Scientist: The target is an HNH endonuclease from Pseudobutyrivibrio: MSKSIMHQKDGTCYLCMMLKGDYDDHKITEEHHAVFGIANRNLAEHYGLKVYLCPEHHRTGKEAVHRNYKITKYLQEKAQVVFESKYPNESFREIFGKNFKLEDKPPEKKEIPKEPGFRFLEEE

The starting antibody Fv, numbered sequentially along each chain, is: VH: EVQLVESGGGLVQPGGSLRLSCAASGFTLSAAIMHWVRQAPGKGLEWVAKILVKHGITYYADSVKGRFTISADTSKNTAYLQMNSLRAEDTAVYYCSRVELDSDSEAFDYWGQGTLVTVSS VL: DIQMTQSPSSLSASVGDRVTITCRASQDIYDELAWYQQKPGKAPKLLIYSADTLESGVPSRFSGSRSGTDFTLTISSLQPEDFATYYCQQDYDVTSYTFGQGTKVEIK

This is the structural model for those sequences.
Amino acid sequence: MSKSIMHQKDGTCYLCMMLKGDYDDHKITEEHHAVFGIANRNLAEHYGLKVYLCPEHHRTGKEAVHRNYKITKYLQEKAQVVFESKYPNESFREIFGKNFKLEDKPPEKKEIPKEPGFRFLEEE
Amino acid sequence: EVQLVESGGGLVQPGGSLRLSCAASGFTLSAAIMHWVRQAPGKGLEWVAKILVKHGITYYADSVKGRFTISADTSKNTAYLQMNSLRAEDTAVYYCSRVELDSDSEAFDYWGQGTLVTVSS
Amino acid sequence: DIQMTQSPSSLSASVGDRVTITCRASQDIYDELAWYQQKPGKAPKLLIYSADTLESGVPSRFSGSRSGTDFTLTISSLQPEDFATYYCQQDYDVTSYTFGQGTKVEIK
Repeated sequence: MSKSIMHQKDGTCYLCMMLKGDYDDHKITEEHHAVFGIANRNLAEHYGLKVYLCPEHHRTGKEAVHRNYKITKYLQEKAQVVFESKYPNESFREIFGKNFKLEDKPPEKKEIPKEPGFRFLEEE
Repeated sequence: EVQLVESGGGLVQPGGSLRLSCAASGFTLSAAIMHWVRQAPGKGLEWVAKILVKHGITYYADSVKGRFTISADTSKNTAYLQMNSLRAEDTAVYYCSRVELDSDSEAFDYWGQGTLVTVSS
Repeated sequence: DIQMTQSPSSLSASVGDRVTITCRASQDIYDELAWYQQKPGKAPKLLIYSADTLESGVPSRFSGSRSGTDFTLTISSLQPEDFATYYCQQDYDVTSYTFGQGTKVEIK
């Protein structure tokens, strides 16, 4: 079991901090692997590309990673940045098969991949 | 059609070693996560180890960590479980199973027939 | 490790009965649960994945459901070929997969 290289498990929510400037450290949080897919979930566990999210940012809120593709992309980009900083002699693209930092352009309209442990909640 | 065939089981003394093989057909090992799951006689299922074959990344159950090594040879389309320092509690039928990297779930959709390992004096 | 507590450990039923088996996780695993059937001398067979999704080729009398950390396998009308042992398994923790201890379904 790896420790995260992105976020300490300290009672803070990563997205509360990054999106809202809310550094409250008494939140109930859930572990989230920051890169999608069965292969990528296993790789994220191995490399510590994990964050801790409150239920609102994990599943239920409008800026939840499971409900908002822009937030999903944001975490994948952050995971790549952190990975390249921590493992400068390894290629993120070769290991994960994608380069998320080149997606600064307007994103293509794609369906979000259906992956175990990661599902978008149904729309109202 | 997907098939998994385990082999290499047998009788071994405590402290001994044994290598199990899982020959795969109907898919390419590098597109899969391979697992070993064991079942002691009359008991339930216990997960043992997994390997992300393409990346060589492995995980082990605490009960076998440091004694067992999972590996794969993609040229033979075969996964292996090297078992060292065997104990009586390792006596079980050993199954290999598979998860495709592009599947909907990490559930084990294909299982081999199993191979029996007996650790006894 | 995530503990999976399965109940009952055994049950007796007749052909045509509705059978339910429960599995409780020691923490939230969302819908990351599978059900397996195992007959004596055979490898396990996947029945249900993602808590409620039926594996291809599995009869529709099998169904799964989730309420929080409680998961249920239901056989709506038990058939002679359904006498077996059933296991739940969490696949939420990709570093340590755990099974319930099993439920043996026997003919009455």

All structures and effects on binding here are computed, reflecting how a structure prediction model judges the interface, and none is measured.

What happens with VH E106Q/VL V94S?

Colleague: Predicted affinity is about the same, so the starting design stays. In CDR-H3, glutamine keeps E106's packing against target I38 and its hydrogen bond to N42, but lacks the charge for the salt bridge with R41. In CDR-L3, valine rests against target R41, N42 and E45, whereas the smaller serine only grazes R41 and N42. The contacts don't explain why these losses cost so little.

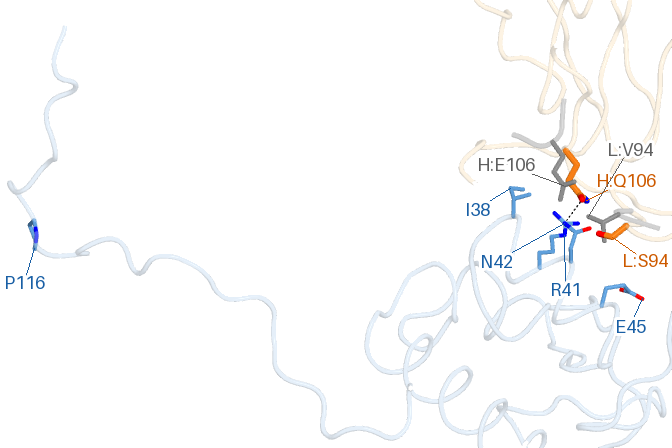
VH E106Q/VL V94S near target I38, R41, N42 and E45, with old side chains gray, new ones orange and target residues blue. Only one of the repeated predictions is pictured each time, with dashes for its possible hydrogen bonds; the text follows the consensus of the predictions, so the two can differ.

Scientist: What about VH K54R, in CDR-H2?

Colleague: It is predicted to be harmless but no help, and is not kept. Both side chains are positive, and neither makes lasting contact with the target.

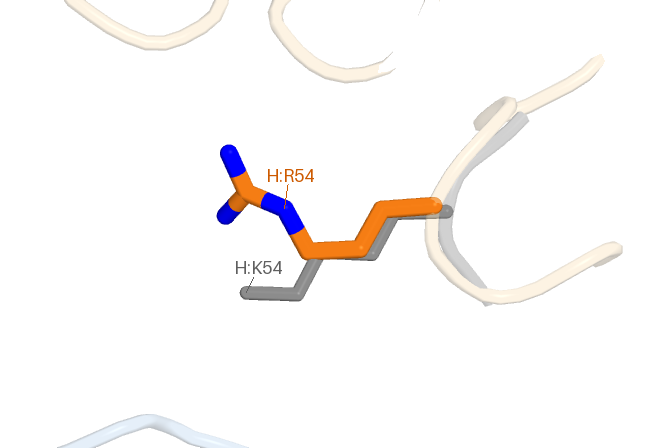
VH K54R, with no target residue close enough to draw.

Scientist: And its neighbor, VH H55N?

Colleague: This mutant is a better predicted binder and becomes the best design so far. Histidine lies against target L43 and hydrogen-bonds to the backbone of I95. Asparagine keeps the L43 contact and gives up the hydrogen bond. A smaller polar side chain may fit more comfortably here, though the contacts alone don't account for the improvement.

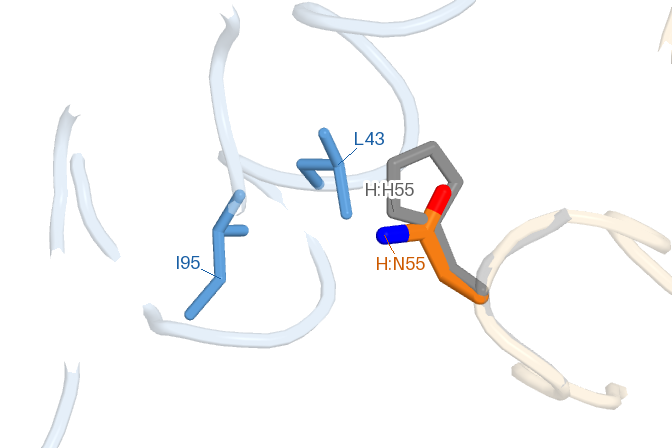
VH H55N beside target L43 and I95.

Scientist: From there, what does VH N55M/Y59N/L101F do?

Colleague: It brings a large predicted loss, so we keep the H55N design. Beforehand, N55 touches target L43, Y59 in CDR-H2 brushes N42, E45 and H46, and L101 in CDR-H3 sits against A39. Afterward, the model cannot place the antibody reliably. Phenylalanine may be too bulky opposite that helical alanine, but any of the three changes could be responsible.

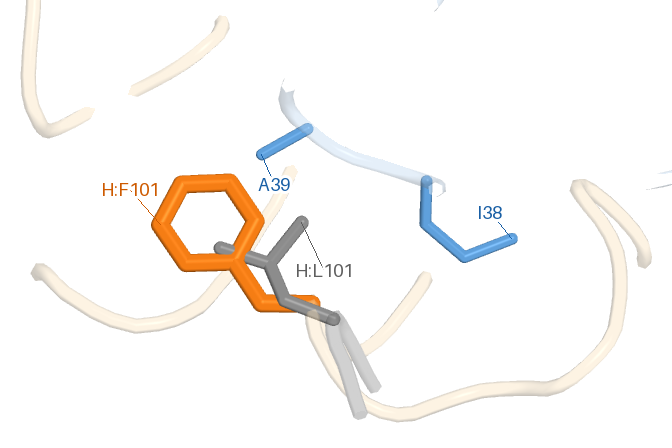
VH L101F near target I38 and A39.

Scientist: How does VH D102N fare?

Colleague: Predicted binding hardly moves, and D102 stays. The change removes a negative charge from CDR-H3, but neither residue engages the target consistently.

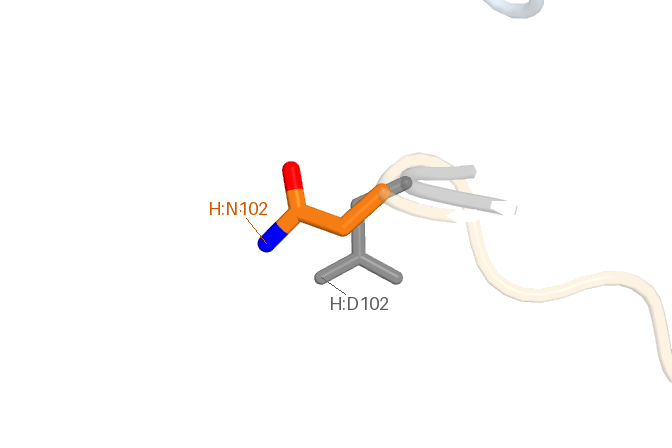
VH D102N, with no target residue near enough to show.

Scientist: What about VH L101S/VL Y30W?

Colleague: Predicted affinity decreases sharply, and both changes are dropped. VH L101 covers target A39, while VL Y30, in CDR-L1, hydrogen-bonds to target E30 and leans on H58 and R59. The mutant has no dependable binding geometry. Serine offers less nonpolar surface than leucine, and tryptophan replaces tyrosine's hydroxyl-bearing ring with a larger one, so either could plausibly do the damage.

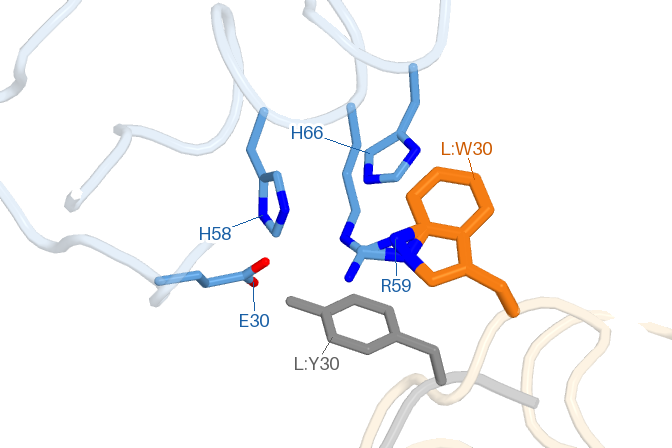
VL Y30W among target E30, H58, R59 and H66.

Scientist: And VH D104S?

Colleague: It is predicted to be neutral, leaving the best design so far unchanged. Aspartate and serine both just skim target I38, so the charge at this CDR-H3 position seems to matter little.

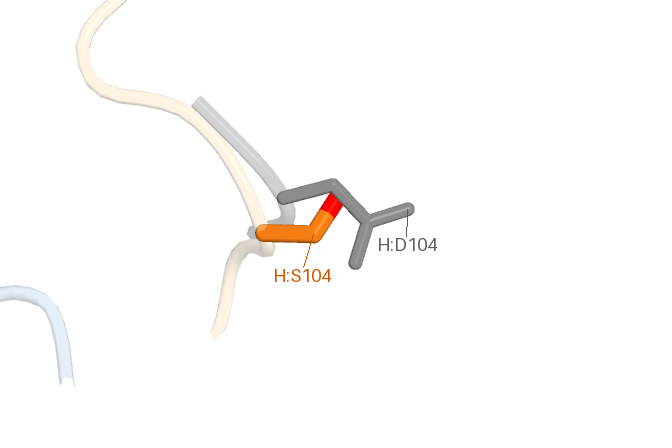
VH D104S, with no target residue within drawing range.

Scientist: What if it comes in a combination, VH Y59L/D104S with VL V94I?

Colleague: That is predicted to stabilize the complex, and all three changes carry forward. VL V94 contacts target R41 and E45 in the preceding design, and isoleucine, one carbon larger, reaches N42 as well. VH positions 59 and 104 go from glancing contacts to none that persist. Fuller packing against the target helix is a plausible explanation. D104S does little alone, but the contributions of Y59L and V94I cannot be separated.

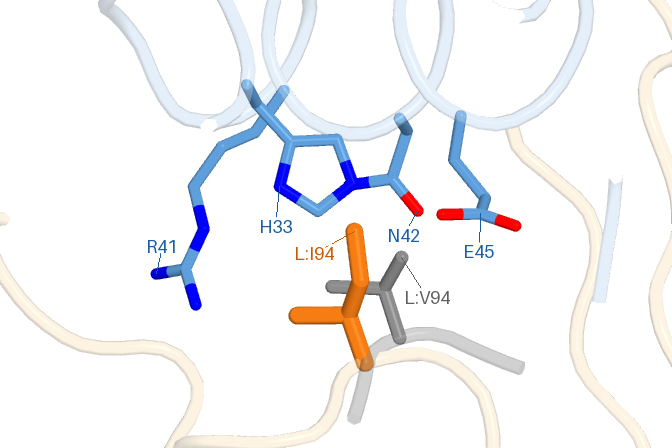
VL V94I against target H33, R41, N42 and E45.

Scientist: On that background, what does VH E100L/VL D28N do?

Colleague: Predicted affinity increases, making this the best design so far. VL D28, in CDR-L1, puts a negative charge near target E30. Asparagine stays in light contact there without the charge, which probably relieves repulsion. In CDR-H3, E100 has no regular partner, while leucine just reaches the nonpolar target I38. Elsewhere, VH E106 regains its salt bridge with target R41, which had lapsed in the preceding design, and VL E32 gains one with R59. The credit belongs to the pair, since neither change is tested alone.

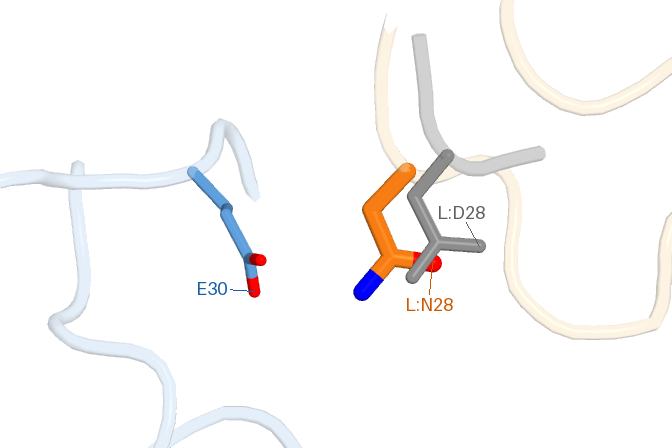
VL D28N next to target E30.

Scientist: What about VH L100G/E106W?

Colleague: The mutant is a much poorer predicted binder and is set aside. L100 only brushes target I38, but E106 packs against I38, pairs with R41 and hydrogen-bonds to N42. No convincing arrangement of the complex remains. Glutamine is tolerated at 106 in the earlier mutant, so lost charge seems an incomplete explanation. Tryptophan's bulk, or extra loop flexibility from glycine, may matter more.

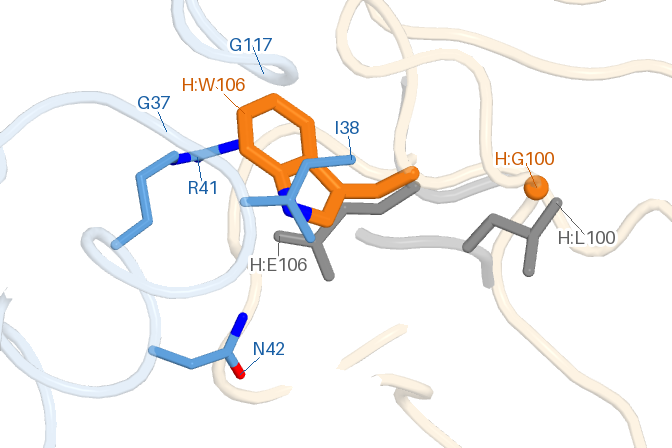
VH L100G/E106W laid onto the earlier design's pose, near target I38, R41 and N42.

Scientist: And VH L52G/L101Y?

Colleague: It is predicted to be very harmful, so both leucines stay. L52, in CDR-H2, nestles against target A39 and L43, and L101 also meets A39, forming a small hydrophobic cluster. The mutant's placement is too uncertain to assign contacts. Glycine would leave a gap in that cluster, and tyrosine could crowd it.

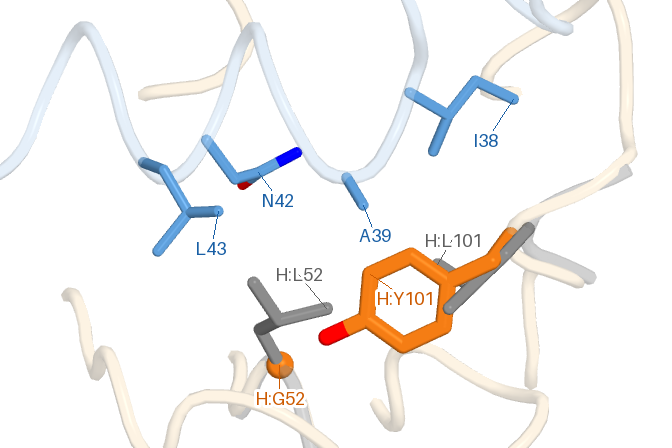
VH L52G/L101Y superimposed on the earlier design's pose, near target I38, A39, N42 and L43.

Scientist: What happens with VH I33P/L101F plus VL S50T?

Colleague: These changes are predicted to destabilize the complex severely, and none is kept. VH I33, in CDR-H1, lightly touches target I38 and N42, VH L101 contacts A39, and VL S50, in CDR-L2, has no stable target contact. Again the model finds no trustworthy fit. Proline could distort the backbone, and phenylalanine could obstruct the packing at A39, but neither effect is isolated.

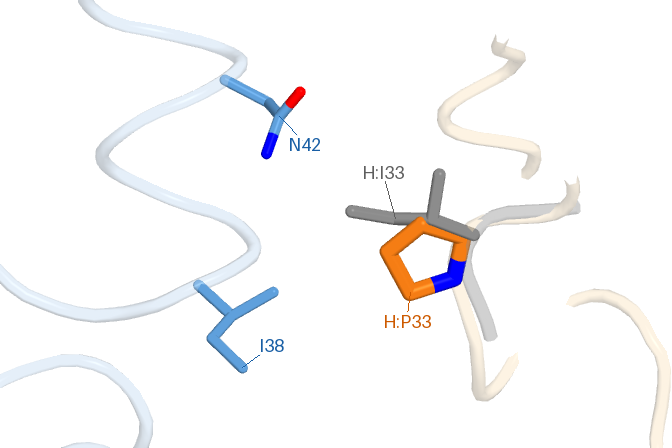
VH I33P placed on the earlier design's pose, beside target I38 and N42.

Scientist: How about VH V99L/L101S?

Colleague: Predicted affinity falls steeply, so the best design so far stands. These CDR-H3 residues cover adjacent spots on the target helix, V99 on I38 and L101 on A39. With one enlarged and the other made small and polar, the model settles on no clear binding mode. Every mutant replacing L101 fares badly, which suggests leucine suits this spot, although each carries other changes too.

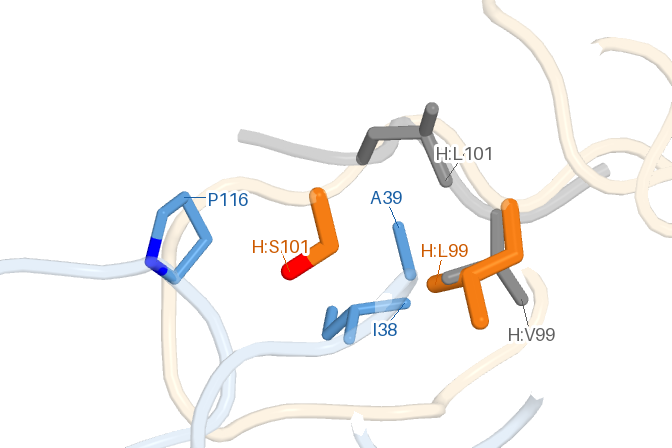
VH V99L/L101S overlaid on the earlier design's pose, near target I38, A39 and P116.

Scientist: And VH I33F/VL S50Y?

Colleague: That is a large predicted loss, and neither change is retained. Where isoleucine only grazes target I38 and N42, phenylalanine presses against both and against A39. VL position 50 makes no sustained target contact either way. However, the antibody shifts: VH L52 leaves target A39, VL E32 loses its salt bridge with R59, and VL Y92 loses its backbone hydrogen bond to R41. The added bulk may wedge the partners out of register, so more contact at one residue need not improve the whole interface.

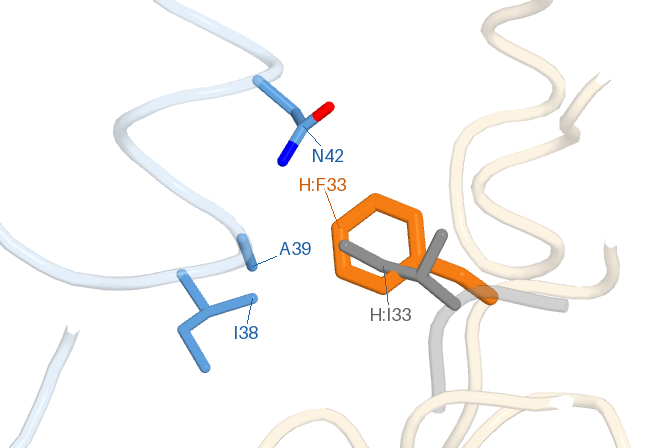
VH I33F against target I38, A39 and N42.

Scientist: Which design comes out best overall?

Colleague: The one carrying VH H55N/Y59L/E100L/D104S and VL D28N/V94I. It is a far better predicted binder than the start, with moderate confidence in the modelled interface. Its sequence is: VH: EVQLVESGGGLVQPGGSLRLSCAASGFTLSAAIMHWVRQAPGKGLEWVAKILVKNGITLYADSVKGRFTISADTSKNTAYLQMNSLRAEDTAVYYCSRVLLDSSSEAFDYWGQGTLVTVSS VL: DIQMTQSPSSLSASVGDRVTITCRASQNIYDELAWYQQKPGKAPKLLIYSADTLESGVPSRFSGSRSGTDFTLTISSLQPEDFATYYCQQDYDITSYTFGQGTKVEIK

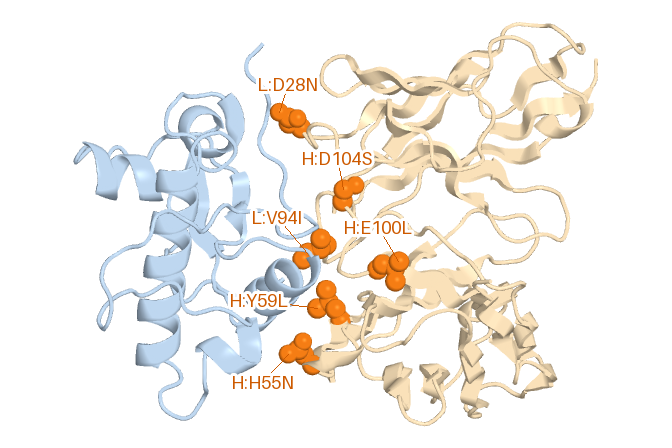
The whole final complex, with the target pale blue, the binder pale orange and side chains that differ from the start as orange spheres.

Scientist: So what does this target want from a binder?

Colleague: The predictions favor medium-sized aliphatic side chains along the helical stretch from target I38 to H46: VH V99 on I38, L101 and L52 around A39, I57 on H46, and VL I94 against R41, N42 and nearby H33. Compact polar residues complete the fit, with VH N55 on target L43 and VL T95 on E45.

They also favor polar partners around that packing. VH K50 and E106 hydrogen-bond to target N42, while VH E106, VL E32 and the VL Y92 backbone engage R41, although the charge at 106 may be dispensable. VL E32 also pairs with target R59, and VL Y30 supplies a ring against R59 and a hydrogen bond to E30. Near target E30, a neutral residue at VL 28 appears preferable to an acid.

The predictions disfavor mutants that put large aromatics at VH 33, 101 or 106, or that shrink the leucines at VH 52 and 101, though all of that evidence comes from combined changes. Conservative changes away from the target, as at VH 54 and 102, are predicted to offer little.